# Mutating a nanobody against a Streptomyces MarR regulator

The target was a MarR family DNA-binding transcriptional regulator from Streptomyces: MAVKTADARLEERWRDILTVHAHTMCEIDRALHPHGLGASDFEVLDILATAAPEAGDQCRVQNLVGRVHLSQSALSRLIGRLEKEGLVERSVCAEDRRGVWVALTDKGRALYAEVLPLQRAVLARMLAERAG

The starting binder was this nanobody, numbered sequentially along its chain: QVQLVESVGGLVQPGDSLRLSCAASGPGFSSLSMAWFRQVPGKEREFVSHIHFIGFTRYADSVEGRFTISRDSAKRTVYLQMNTLAPEDTAAYYCAAVDGLFGHRYDPELYDSWGQGTLVTVSS

This is the structural model for those sequences.
Amino acid sequence: MAVKTADARLEERWRDILTVHAHTMCEIDRALHPHGLGASDFEVLDILATAAPEAGDQCRVQNLVGRVHLSQSALSRLIGRLEKEGLVERSVCAEDRRGVWVALTDKGRALYAEVLPLQRAVLARMLAERAG
Amino acid sequence: QVQLVESVGGLVQPGDSLRLSCAASGPGFSSLSMAWFRQVPGKEREFVSHIHFIGFTRYADSVEGRFTISRDSAKRTVYLQMNTLAPEDTAAYYCAAVDGLFGHRYDPELYDSWGQGTLVTVSS
Repeated sequence: MAVKTADARLEERWRDILTVHAHTMCEIDRALHPHGLGASDFEVLDILATAAPEAGDQCRVQNLVGRVHLSQSALSRLIGRLEKEGLVERSVCAEDRRGVWVALTDKGRALYAEVLPLQRAVLARMLAERAG
Repeated sequence: QVQLVESVGGLVQPGDSLRLSCAASGPGFSSLSMAWFRQVPGKEREFVSHIHFIGFTRYADSVEGRFTISRDSAKRTVYLQMNTLAPEDTAAYYCAAVDGLFGHRYDPELYDSWGQGTLVTVSS
């Protein structure tokens, strides 16, 4: 092929984005593994840790589904494991019984703070390589 | 929801090779990331290998260099080539799939579709 079409260039760009994402998630997994965490665990902890203070660091499980790019069933299983490990806790608000709420424990917040620099270092490295 | 069917496993001797296949039916094969897990009775499922839908692969440290995961899109099938098998590789092997851009390969809870499992036994 002497000249790429516009469609071929768009498809190539899309595949590059997918490649960087896949490699970055793998590197985050590797960096966090010694702490008992994976990349998806970190994403949940990160969302919970950055919740507004007036929300009490709580988040409805429904609101997590679209932000962590997991199926609802996969997210529920992951939250269950984090709860078993003492990193998050579930509750049902008496006023809103349709929702299940999730919040970081003190242990979860401490672990998040410990691993955040590791995750940021991976992002910086991987995004710098992509920018080249 | 995609359906996964593993090939028949087998009984082999130490040092032998065996190839497992996992046929997928249903919509969305081209966007599936797929993995192999294994399980010894009384233990949790252990990650073996992963192939991203764009072709990126990963392996557990215990099998890297001996096992190879590959994909045939025309046959809608993922393979696990297992070389230099040892008694510690004895387990039920499960094929798993998840749609999209998930990064946590070691956690079976991230996978939404599973095969029924196939037994591989390596004589001790």

All structures and changes in binding described here were computed, and none was checked by experiment.

Trial 1. Grafting L101D/L110Q onto the starting design, the initial baseline, loosened its predicted grip. Both leucines sat in the binder's CDR3 loop, L101 against the target's L18 and L110 against its S40, L70 and L78. The variant could not be placed reliably, so its contacts were unknown. Polar side chains probably suited these largely greasy surfaces poorly, and the starting design stayed.

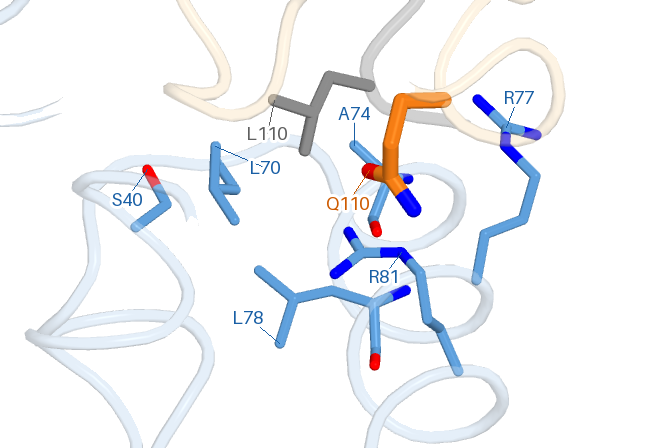
L110Q near target S40, L70 and L78, with the old side chain in gray, the new one in orange and target residues in blue. The close-ups each come from a single predicted structure, whose polar contacts are dashed; the discussion ignores those that don't recur across predictions.

Trial 2. With H52M/L110R, the binder was predicted to bind far more loosely. H52, in CDR2, had rested against the target's A22, and again no dependable pose emerged. Arginine at 110 may have brought an unwelcome charge to the target's L70 and L78, but the methionine could also have contributed. Neither mutation was kept.

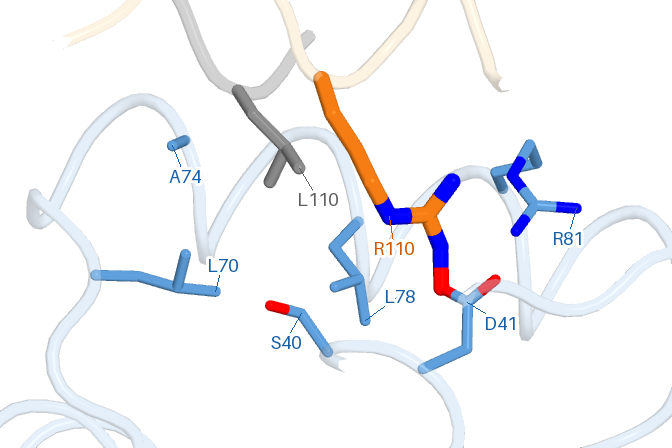
L110R near target S40, L70 and L78.

Trial 3. Predicted binding with F56Y/G103A held about level. In CDR2, Y56 still touched the target's A22 and H23 but lost C26, and the binder's L101 left target L18. In CDR3, G103 had only grazed target M25 and D29, and alanine found no lasting contact. The added hydroxyl and methyl groups seemed to offer little, and the baseline was unchanged.

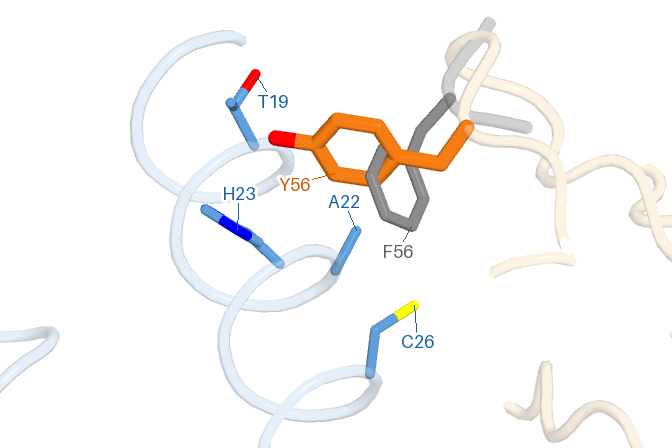
F56Y beside target A22, H23 and C26.

Trial 4. The takeaway for R105V/L110F was that predicted binding deteriorated. The binder's R105 had lain against target C26 and formed a salt bridge with D29, a charge pairing that valine cannot make. Phenylalanine kept position 110 hydrophobic but changed its shape. Without a trustworthy pose, the effects could not be separated, and both mutations were dropped.

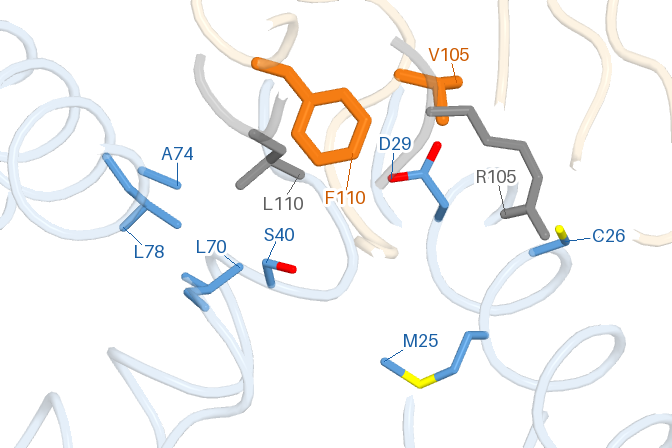
R105V and L110F with target C26, D29, L70 and L78.

Trial 5. In the R105K/Y111K variant, modelled recognition of the target was poorer than in the baseline. Lysine preserved the charge at 105, though not arginine's broad, hydrogen-bonding tip. The binder's Y111 had reached target R77 through a backbone hydrogen bond, which lysine could in principle also make. The pose was too uncertain to explain the loss, and the pair was discarded.

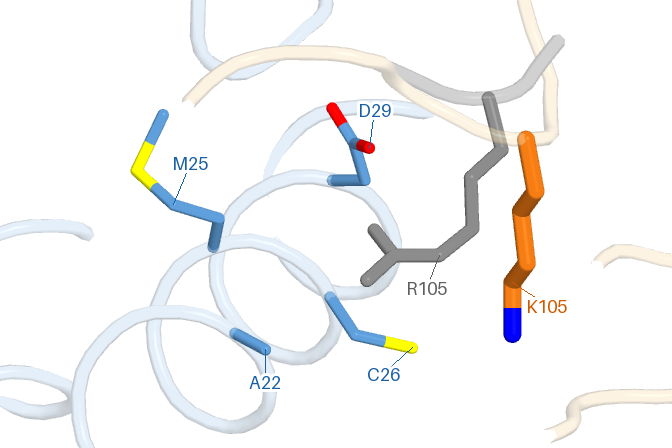
R105K near target C26 and D29.

Trial 6. In terms of predicted binding, L101F/G103L was a large improvement, and it became the baseline. Where glycine had scarcely met the target, L103 nestled against M25, C26 and D29, and its backbone hydrogen-bonded to the backbone of target A39 and S40. F101 touched target H21 in place of L18. The pose shifted, with the binder's F102 gaining target S40 and A74 and giving up H69. Filling the space at 103 plausibly anchored the loop, though F101 may have shared the credit.

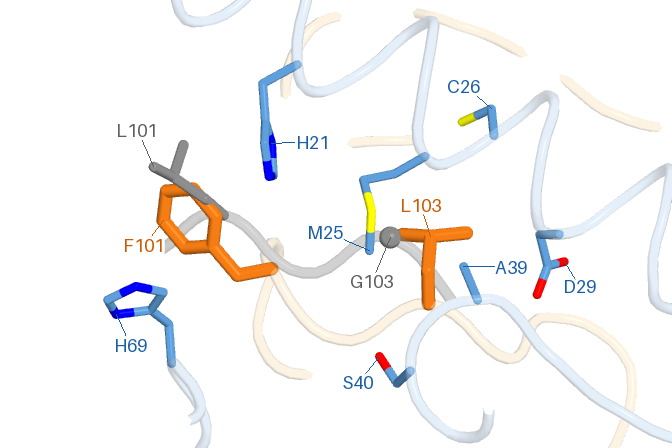
L101F and G103L with target H21, M25, C26, D29, A39 and S40.

Trial 7. Adding F102Y/H104N to the baseline weakened its predicted hold. The binder's F102 had sat among target S40, L70, A74 and L78, and tyrosine lost A74. H104 had touched target L37, G38, D41 and R81, hydrogen-bonding to D41 and the G38 backbone. The smaller asparagine kept only the G38 contact and the D41 bond, suggesting that the ring supplied a useful fit as well as polarity. The pair was not carried forward.

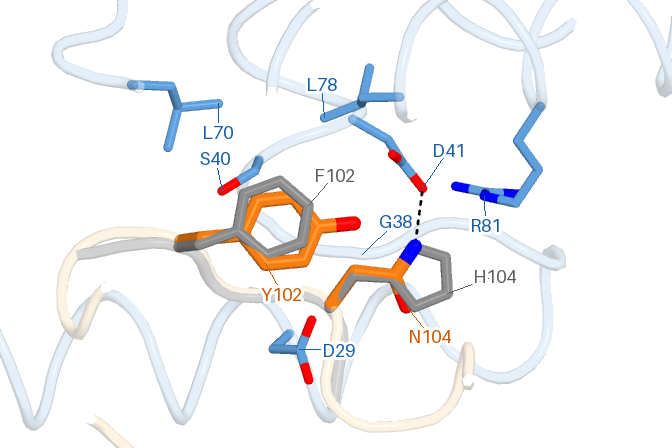
F102Y and H104N with target G38, S40, D41, L70, L78 and R81.

Trial 8. Once F102Y/R105V was in place, the binder was expected to bind more loosely. This time Y102 retained the phenylalanine's contacts and added a hydrogen bond to the backbone of target A74. V105, however, merely brushed target D29, losing arginine's salt bridge there and its hydrogen bond to the C26 backbone. The binder's R58 picked up both interactions, apparently without making up the difference, while its H104 lost the bond to target G38. The baseline stood.

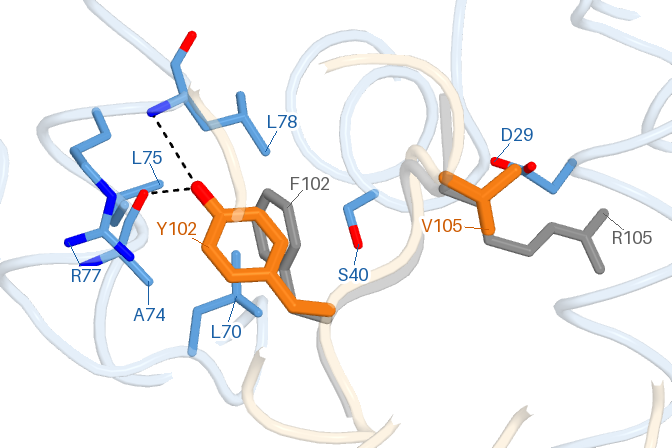
F102Y and R105V with target D29, S40, L70, A74 and L78.

Trial 9. Computed binding with F56R/R58L worsened. The binder's F56 had covered target T19, A22 and H23, whereas R56 touched H23 and C26 and formed a salt bridge with E27. L58 removed a like-charge pairing with target R30 but also most of the contact with it, and the binder's I54 lost target L18. Better charge matching seemingly did not repay the lost packing along this helix, so neither mutation stayed.

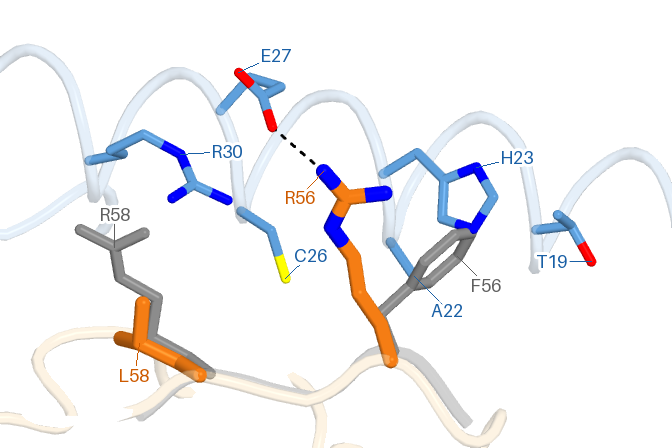
F56R and R58L with target T19, A22, H23, E27 and R30.

Trial 10. For I54L/L103F, the upshot was improved predicted binding, and this variant became the baseline. F103 kept the backbone bonds to target A39 and S40 and the contacts with M25 and C26, trading D29 for H21 and A22. In CDR2, L54 held on to target L18 but let go of A22, while the binder's F101 lost target H21. The flat ring at 103 probably covered the helix better than leucine had, although its effect was not isolated.

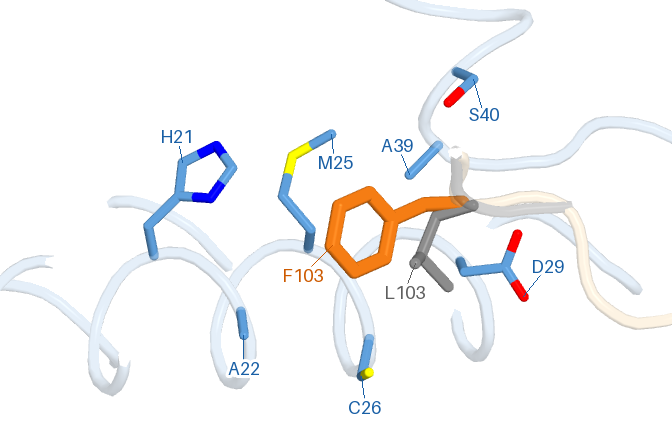
L103F with target H21, A22, M25, C26, A39 and S40.

Trial 11. In the F101H/Y106R variant, predicted recognition was far poorer than in the baseline. Both old and new side chains at 101 only skimmed the target. The binder's Y106, however, had leaned on target H33, and arginine made only glancing contact with H33 and D29. The pose moved, pulling binder F102 off target S40 and L78, and binder F103 off H21. The tyrosine may have been bracing the loop. Both mutations were rejected.

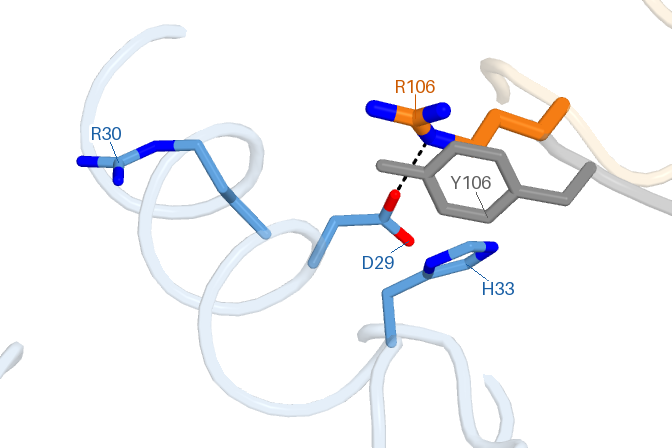
Y106R near target D29 and H33.

Trial 12. In terms of modelled binding, F103G/Y106E was a long step backward. Glycine gave up the ring's contacts with the target helix, and the backbone bonds to target A39 and S40 went too, suggesting that the side chain had held that backbone in place. E106 hardly reached target H33. In the shifted pose, the binder's D107 also approached the like-charged target D41. The baseline was retained.

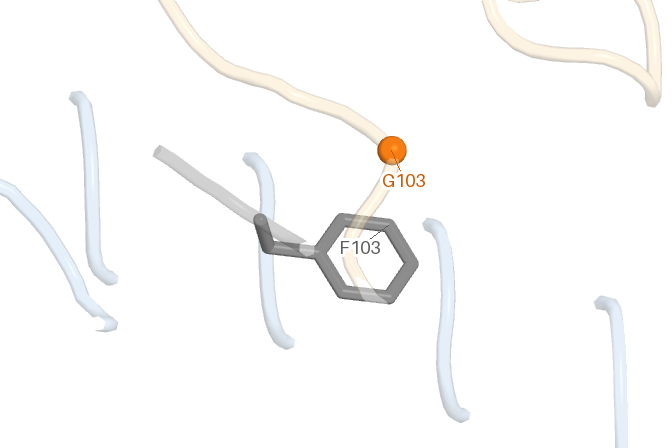
F103G, with the old binder laid onto the new pose and no target residue close enough to draw.

Trial 13. Introducing L54S/F102A greatly loosened the predicted grip. The binder's S54 lost target L18 and only grazed A22, while A102 made no steady contact where phenylalanine had met target S40, L70, A74 and L78. Next door, F103 lost its backbone bond to target A39. Shrinking both hydrophobic side chains likely left their patches unfilled, and neither change was kept.

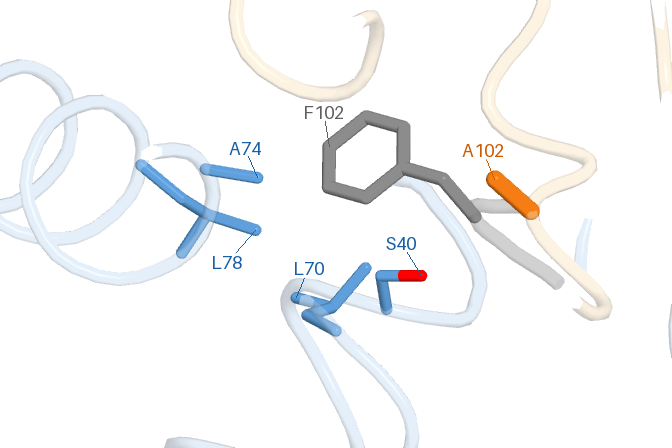
F102A with target S40, L70, A74 and L78.

Trial 14. With F103W/Y106N, the binder was computed to bind much more loosely. Tryptophan still touched target M25 and C26 but lost H21, A22 and the backbone bonds to A39 and S40. N106 barely reached target D29 and H33, and the pose shifted. Tryptophan may have been too bulky, but losing Y106 could also have explained the result. The baseline remained.

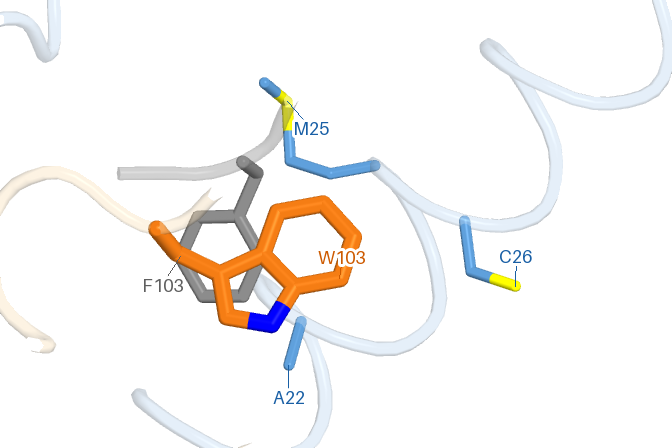
F103W near target A22, M25 and C26, with the old binder laid onto the new pose.

Trial 15. Predicted binding with V98T/Y106E fell sharply, and the pair was set aside. Neither valine nor threonine at CDR3 position 98 made steady contact with the target. E106 lost target H33, and glutamate may have been unwelcome near the target's acidic D29. Binder F102, F103 and H104 also lost interactions. This pointed to Y106 as a support for the loop, though an indirect effect of T98 remained possible.

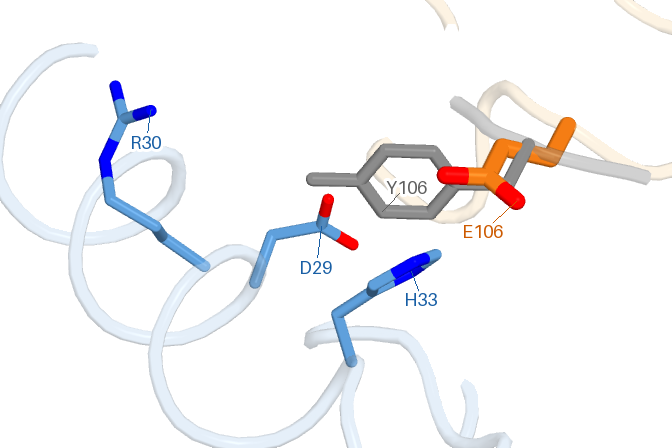
Y106E near target D29, R30 and H33.

The best design overall came from trial 10 and differed from the start by I54L/L101F/G103F. It was predicted to bind far better than the starting nanobody, with moderate confidence in the modelled interface.

Its sequence was: QVQLVESVGGLVQPGDSLRLSCAASGPGFSSLSMAWFRQVPGKEREFVSHIHFLGFTRYADSVEGRFTISRDSAKRTVYLQMNTLAPEDTAAYYCAAVDGFFFHRYDPELYDSWGQGTLVTVSS

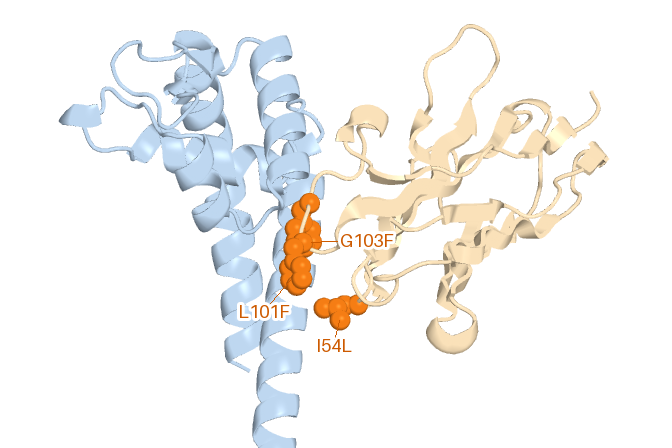
The final complex, with the target in pale blue, the binder in pale orange and the side chains that differ from the start as orange spheres.

For this target, the predictions favored an interface carried mainly by CDR3. At binder position 103, they favored leucine or, better, phenylalanine against target M25 and C26, with the backbone bonded to A39 and S40. Around it, they favored F102 by target L70, A74 and L78, H104 at G38 and D41, R105 paired with D29, and Y106 against H33. Farther along, binder L110 lay against target R77 and R81, which paired with the binder's acidic D112 and D107, respectively. In CDR2, the preference was for an aliphatic residue at 54 against target L18 and an aromatic one at 56 over A22 and H23.

The predictions argued against shrinking 102 or 103, putting tyrosine at 102 or tryptophan at 103, and replacing R105, Y106 or L110. Swapping hydrophobic side chains for charged ones also fared poorly, even when a salt bridge formed. Because every trial changed two residues, these preferences for individual positions remained inferences.